# Editing a minibinder against an HpcH/HpaI aldolase domain

The starting design was a 68-residue minibinder, modelled lying along the strands and neighbouring helices of an HpcH/HpaI aldolase/citrate lyase domain-containing protein from a Candidatus Rokubacteria bacterium.

Target sequence: MADQPTTADYAKDANRQTLVCLMLEEVEAIENLPEMVTVPGVDVFFVGAGDLSQSMGYTGQMTHPDVQQMVEHGVKTIIGAGKIAGCSCPDNLIPKFLGLGVQYFHSSVNRLLQQSSAAYLQTVRQAAGAGR

Starting binder: GPRLRYRVAVVIMSRGEGLYVAAVIEDLDLGLIVASLDPVPVALEDLPPEVQETVERSREVVRRIAAR

This is the structural model for those sequences.
């Protein structure tokens, strides 16, 4: 309880930080990462597995082995260049990408809220009785 | 002073010809961005000048790669 920052602490710190994130969504961008990482002022180079899968001809198949190999190659190249890498991945692959050194995981607050709300509402419906 | 663990940051996302802004939550103990609001479009001219320059350079590199 006492370990969490207050709203005032967040507001004070938030005024100091705007991050520029370059989205890498196509095979050509990944293949040319050594040039892309030289752009000054970019804070995060983000590999978007969903859009990358579309660029690779595997639309909707972000877990396809070829897509995953390209994502892994991309983040390793970014990290090897001394830059901050981000990626989108299934939740169960977060440990893998964290171990590679990825520092930006895109997790939509709306998705997380929907998951939590669904579980909460299921509990309420169960408690109110099966007849509804 | 007080220990700050979480920070709200503003992320400007340069995505092809699109430009978007989102608020994100950074966990400073872990050094990770862990959550994001859904991105919304933003106009280049509404961004700080240094951010505009970074976006323009990024787009120039992307265009040069695409022309190969």
């Amino acid at each position: 309880m006492a370990d969490q920052p207050t709203t005032a602490d967040y507001a004070k710190d938030a005024n100091r930080q705007t991050l520029v994130c370059l989205m890498l969504e196509e095979v050509e961008a990944i293949e040319n990462l050594p040039e892309m990482v030289t752009v000054p002022g970019v804070d995060v180079f983000f590999v978007g597995a969903g859009d990358l899968s579309q660029s690779m001809g595997y639309t909707g198949q972000m877990t396809h082995p070829d897509v995953q190999q390209m994502v892994e190659h991309g983040v390793k190249t970014i990290i090897g260049a001394g830059k901050i890498a981000g990626c989108s991945c299934p939740d169960n692959l977060i440990p893998k990408f964290l171990g590679l050194g990825v520092q930006y995981f895109h997790s939509s607050v709306n998705r997380l809220l929907q998951q939590s709300s669904a579980a909460y509402l299921q509990t309420v419906r169960q408690a109110a009785g099966a007849g509804r | 002073g007080p220990r700050l663990r979480y920070r709200v940051a503003v992320v400007i996302m340069s995505r092809g010809e699109g430009l978007y802004v989102a608020a994100v939550i950074e966990d400073l103990d872990l050094g990770l961005i862990v959550a994001s609001l859904d991105p919304v479009p933003v106009a280049l001219e509404d961004l700080p000048p240094e951010v505009q320059e970074t976006v323009e350079r990024s787009r120039e590199v992307v265009r040069r790669i695409a022309a190969r």

The binder's strand 1 paired backbone to backbone with target Gln17 to Met23, and its strand 3 with target Gln103 to Val109. Its helix rested on a largely nonpolar surface that included target Val20, Leu22, Met36 and Val39, and formed salt bridges with target Glu35.

All structures here were predicted, and every effect on binding is a computed judgement of the modelled interface, not a measurement. Each candidate carried binder edits made to the best design so far and was compared with that design.

## Strand 1 and the helix face

The first candidate, V8L, lengthened a binder valine that lay against target Tyr10. Predicted binding was unchanged, and the edit was dropped. The leucine only grazed target Gln17, so its extra carbon apparently found no pocket to fill.

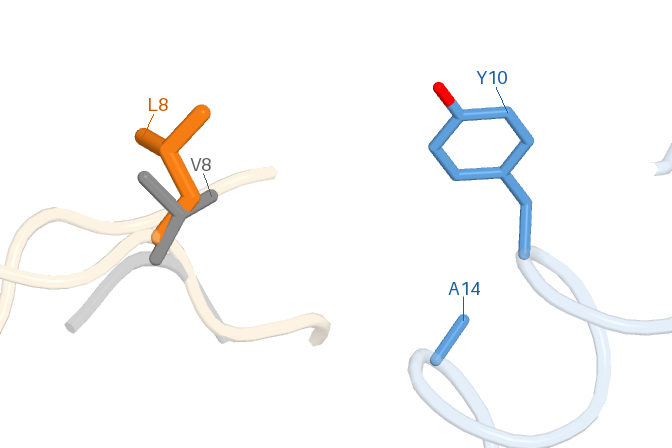
V8L is shown with target Tyr10 and Ala14; in the close-ups, old side chains are gray, new ones orange and target residues blue. In every panel, a dashed line is a polar contact in that particular model; some don't hold up in repeat predictions, and the text doesn't count them.

V62M replaced a valine on the binder's helix that touched target Met36. This candidate came out ahead in the prediction and became the best design so far. Methionine kept that contact and also reached target Ala29, probably because its long, flexible side chain could cover more of the nonpolar patch.

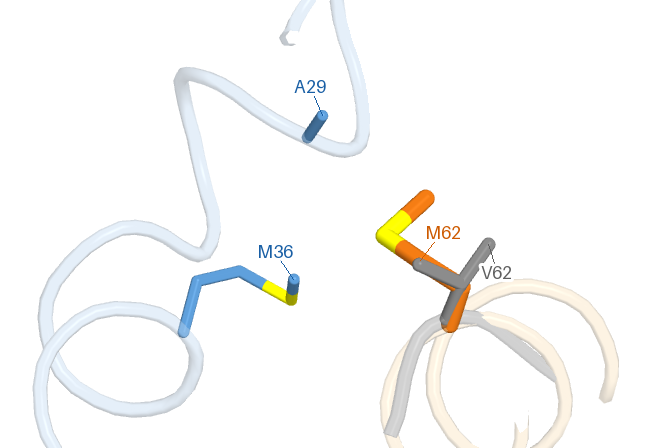
V62M is shown beside target Ala29 and Met36.

## The loops and strands 2 and 3

L37G removed the side chain of a binder loop residue resting on target Val109. The prediction was about the same, so leucine stayed. Glycine hardly reached Val109, suggesting that the original contact contributed little.

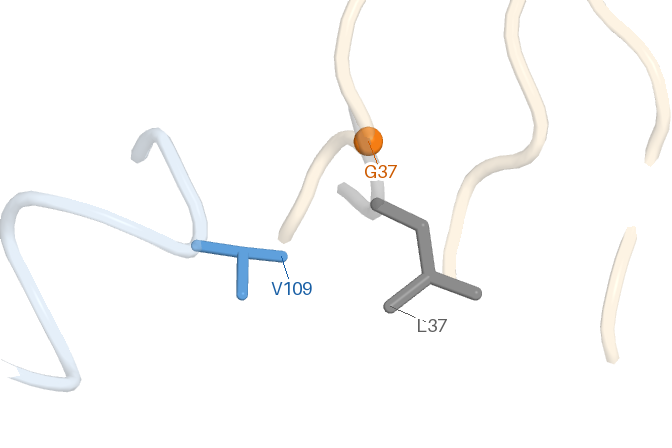
L37G is shown next to target Val109.

In the loop after strand 1, R15F replaced an arginine that lay against target Met23 and Glu25 and formed a salt bridge with the latter. No real change in affinity was predicted, and the edit was set aside. The ring touched both residues without the charge pair, so packing may have mattered as much as charge here.

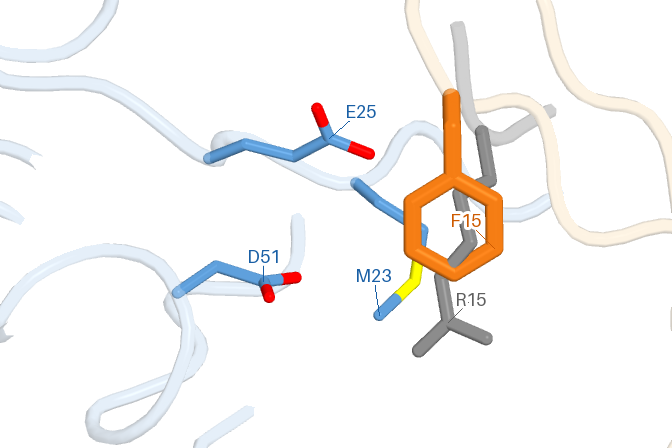
R15F is shown with target Met23, Glu25 and Asp51.

Binder Ile33, on strand 3, hydrogen-bonded through its backbone to target Gln103 and Phe105 and leaned on target Tyr104. The candidate with I33F scored level with the best design so far and was not kept. Phenylalanine preserved those contacts and added target Leu19, but binder Ser36 lost its backbone bonds to target Ser107 and Val109. Gain and loss may have cancelled.

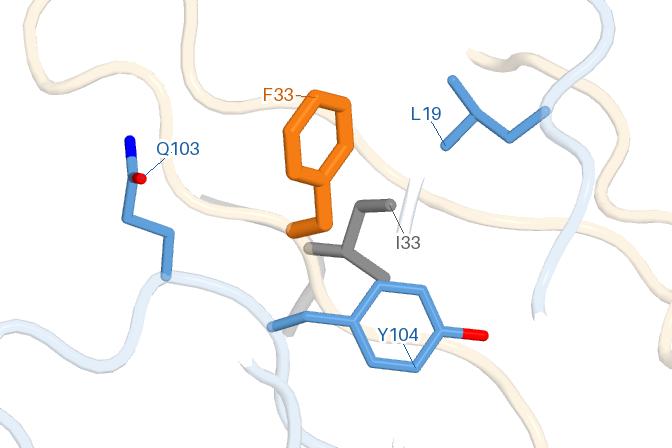
I33F is shown among target Leu19, Gln103 and Tyr104.

The next candidate combined L32F, A35L and R68D. Binder Leu32 had contacted target Leu98 and Gln103, and Ala35 had skimmed target Phe105, Ser107, Val109 and Leu112. Binder Arg68 had a hydrogen bond to target Asn32 and a salt bridge to target Glu35. Together the edits were expected to reduce affinity, and they were discarded. The new phenylalanine kept the same partners and the leucine met target Leu112, while the aspartate made no lasting contact. An acid near target Glu35 may have been unfavorable, though either bulkier residue could also have been responsible.

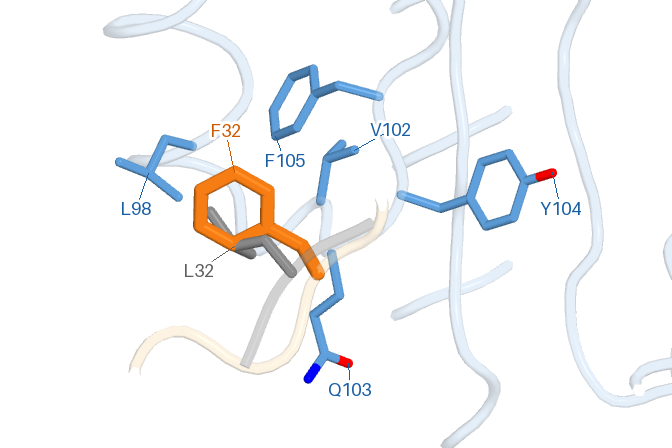
L32F is shown with target Leu98, Val102, Gln103, Tyr104 and Phe105.

V24A trimmed a strand 2 valine that just brushed target Tyr104. Predicted binding held steady, and valine was retained. Alanine had no stable contact, but binder Ala9 and Ile33 now met target Leu19, and binder Val11 met Tyr104, perhaps making up for a small loss.

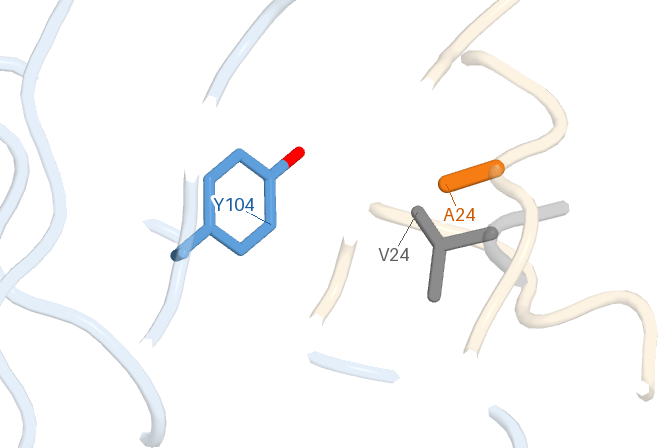
V24A is shown near target Tyr104.

## The start of strand 1 and the end of the helix

V8R and A66R placed arginines at two binder positions that had no consistent target contact in the Met62 design. The pair scored far above that design in the prediction, and both edits were carried forward. Binder Arg66 formed a salt bridge with target Glu26, and the pose shifted. The backbone of binder Arg8 now bonded to target Leu19 and that of Val10 to target Cys21, while binder Ile12 and Ser14 gave up their bonds to Leu19 and Cys21, respectively. In effect, strand 1 seemed to slide about two residues along its partner. The new alignment, the salt bridge or both could explain the gain, and neither edit can be credited alone.

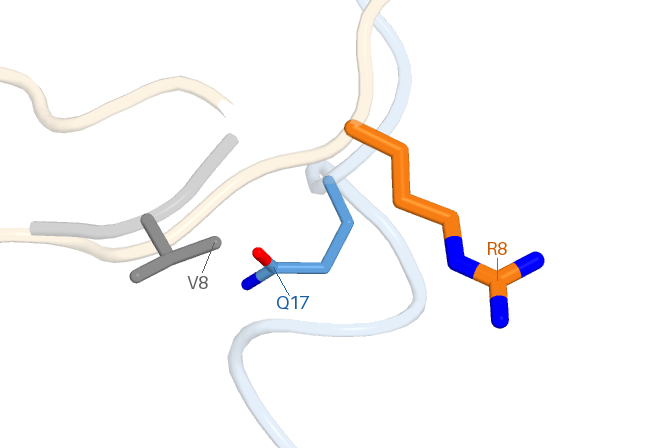
V8R is shown with target Gln17, the old binder laid onto the new pose.

R8K, M62I and R68N followed together. They replaced the binder residues that bonded to the backbone of target Leu19, covered target Ala29 and Met36, and engaged target Asn32 and Glu35, respectively. The candidate came out even in the prediction and was passed over. Lysine made backbone bonds to target Gln17 and Leu19, isoleucine kept only Met36, and asparagine had no steady partner. The contacts of binder Arg68 therefore looked dispensable, unless the added strand pairing offset their loss.

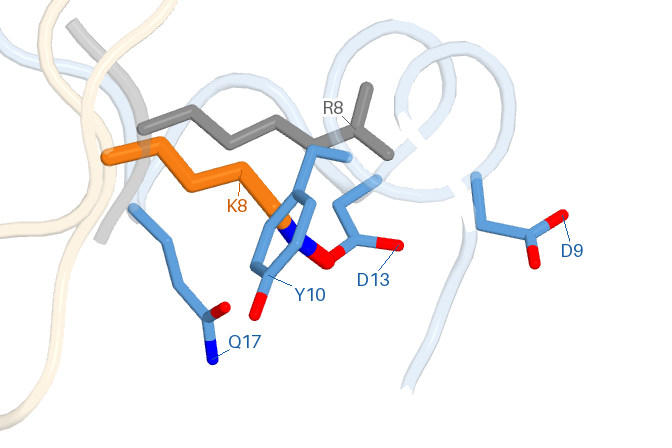
R8K is shown with target Asp9, Tyr10, Asp13 and Gln17.

R8Q alone took the charge from the binder residue paired with target Leu19. Predicted affinity did not move appreciably, so arginine remained. Like lysine, glutamine bonded through its backbone to target Gln17 and Leu19. In this pose, the position appeared to depend on strand pairing more than on positive charge.

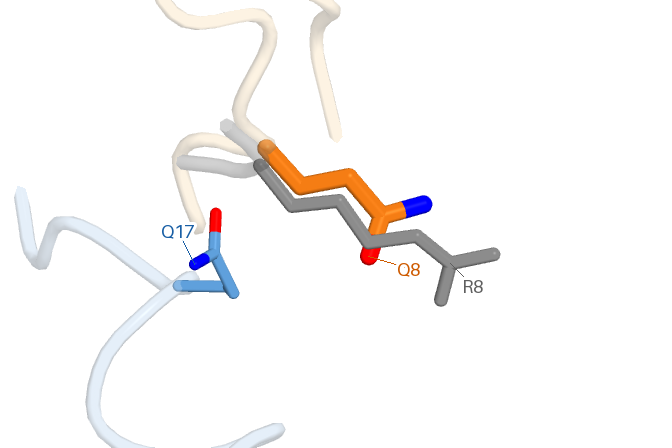
R8Q is shown beside target Gln17.

## Along the paired strands and the helix

V10F, V11I and D38I made the binder more hydrophobic. Its Val10 had touched target Thr18 and paired with target Leu19 and Cys21, its Val11 had rested on target Met23, and its Asp38 had lightly touched target Val109. The result was a predicted tie, and none was adopted. The larger strand residues kept the same partners, while the isoleucine at position 38 settled against Val109. Extra bulk seemed to be tolerated without offering much.

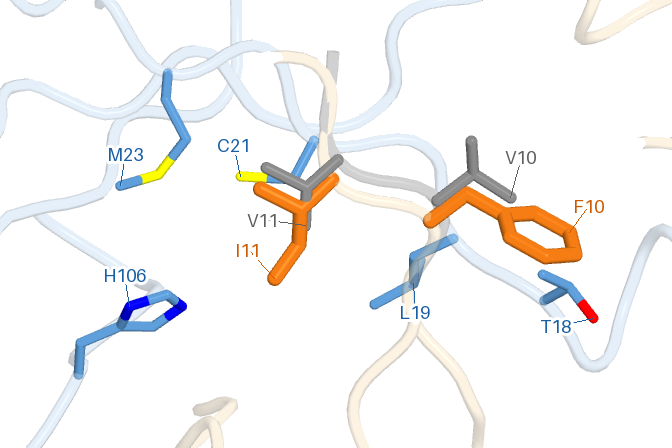
V10F and V11I are shown with target Thr18, Leu19, Cys21, Met23 and His106.

R7E and I65E introduced two acids. Binder Arg7 had lain against target Gln17 and Leu19 and hydrogen-bonded to the Gln17 backbone, while binder Ile65 had covered target Glu28, Asn32 and Met36. Predicted binding was reduced, and the pair was rejected. Binder Glu7 scarcely reached Gln17, Glu65 kept only Asn32, and binder Arg68 lost its bonds to target Asn32 and Glu35. Lost packing at either site was a plausible cause, as was repulsion between binder Glu65 and the nearby target glutamates.

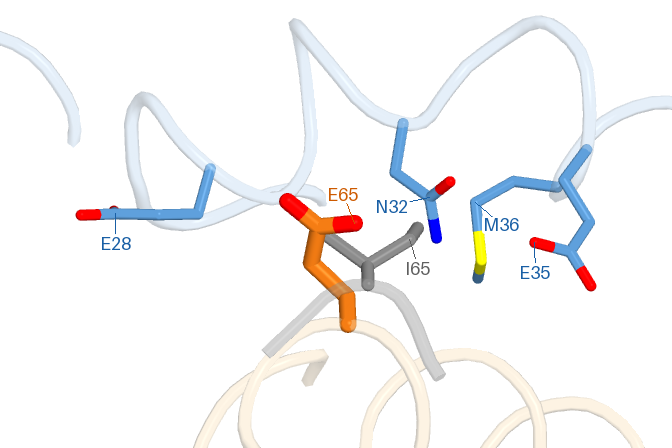
I65E is shown with target Glu28, Asn32, Glu35 and Met36.

Another candidate joined M13D with I33F and L37G. At this point binder Met13 touched target Met23 and Glu25, and binder Leu37 touched target His106. Binder Ile33 lay on target Leu19 and Tyr104 while pairing with target Gln103 and Phe105. Predicted binding improved, and all three edits entered the best design so far. Phenylalanine kept the isoleucine's contacts, and glycine made backbone hydrogen bonds to target His106 and Ser107, perhaps because its flexibility let the loop extend the strand pairing. Binder Asp13 sat near the like charge of target Glu25, so its contacts offered no explanation for the gain. I33F and L37G had each been neutral before the pose shifted, so the benefit may have depended on that pose, on the combination or on M13D.

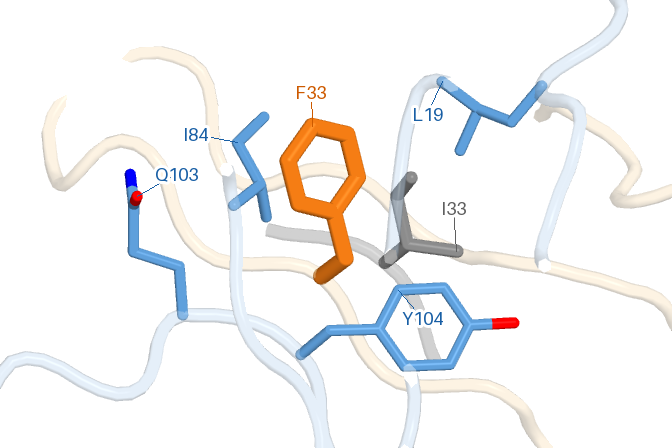
I33F is shown with target Leu19, Ile84, Gln103 and Tyr104.

V51A shortened a binder helix residue that sat on target Val20. It scored neither above nor below the best design so far and was left out. Alanine only brushed target Thr18 and Val20, which suggested that the valine was not an essential anchor.

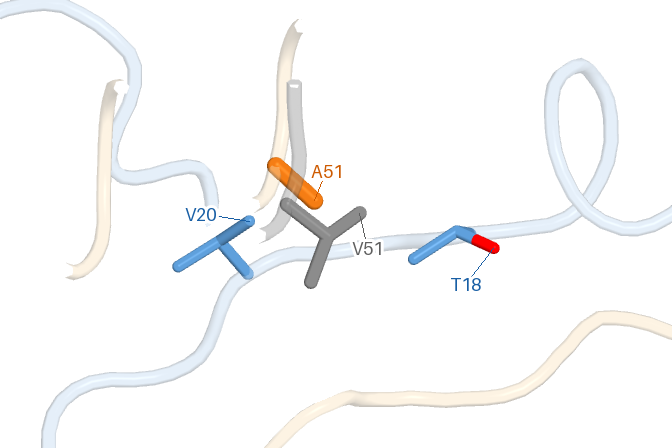
V51A is shown near target Thr18 and Val20.

R64V, I65F and R68S reworked the end of the binder's helix. Both arginines had formed salt bridges with target Glu35, Arg68 had also bonded to target Asn32, and Ile65 had lain across target Glu28, Asn32 and Met36. The expected affinity was much the same, and the edits were not taken up. Valine and serine made no persistent contacts, while phenylalanine spread over target Glu28, Glu31 and Asn32. The salt bridges may have been worth little, as exposed ones often are, or the ring may have compensated.

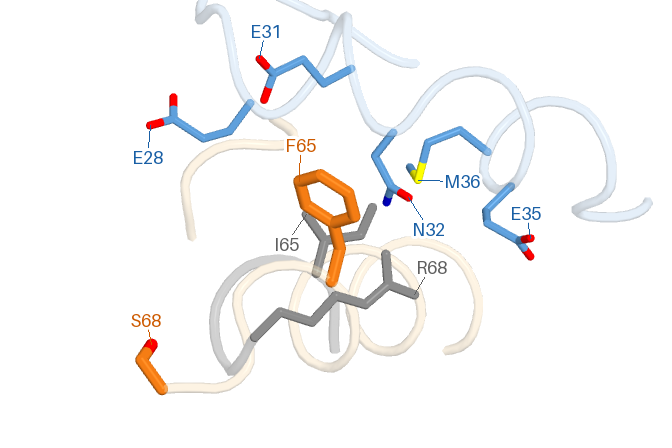
I65F and R68S are shown with target Glu28, Glu31, Asn32, Glu35 and Met36.

R7K and E50K changed the binder arginine that contacted target Gln17 and Leu19, and a binder glutamate that grazed target Asn15. Predicted binding was essentially unaltered, and neither was kept. Binder Lys7 retained the packing without the hydrogen bond to the Gln17 backbone, and Lys50 had no regular partner. A long basic side chain seemed sufficient at position 7.

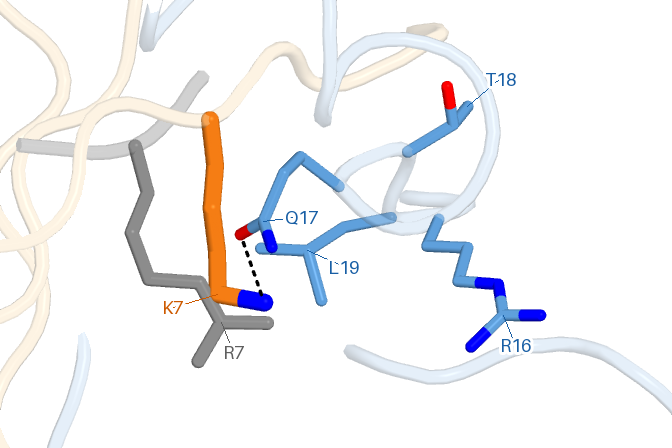
R7K is shown with target Arg16, Gln17, Thr18 and Leu19.

## What this target wants from a binder

The best design overall carried V8R, M13D, I33F, L37G, V62M and A66R. It scored far above the start in the prediction, with a confidently modelled interface.

Final binder: GPRLRYRRAVVIDSRGEGLYVAAVIEDLDLGLFVASGDPVPVALEDLPPEVQETVERSREVMRRIRAR

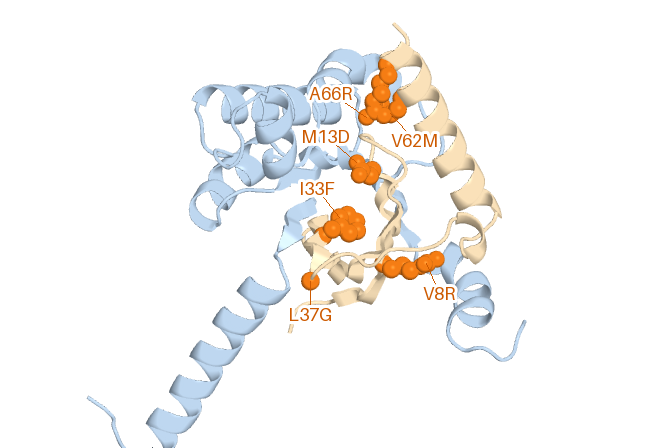
The final complex is shown with the target pale blue, the binder pale orange and the side chains that differ from the start as orange spheres.

The predictions favored backbone pairing with two target strands. Binder positions 8, 10, 12 and 14 ran along target Gln17 to Met23, and positions 33, 35 and 37 along target Gln103 to Ser107. Position 7 suited arginine or lysine, and position 8 accepted arginine, lysine or glutamine. Phenylalanine at 33, against target Leu19 and Tyr104, and glycine at 37 were favored only as part of a set with aspartate at 13.

On the binder's helix, the predictions favored nonpolar side chains at 61, 62 and 65 around target Met36. Methionine at 62 was the only edit to bring a predicted gain on its own. Arginine at 66, facing target Glu26, belonged to the pair with the largest gain, whereas the salt bridges to target Glu35 looked replaceable.

Added hydrophobic bulk on strand 1 brought no predicted benefit. The clearest thing to avoid was new acids at binder positions 7, 65 and 68, the latter two beside the target's acidic helix. Both candidates carrying such acids came out behind in the prediction, although none of those edits was tested alone.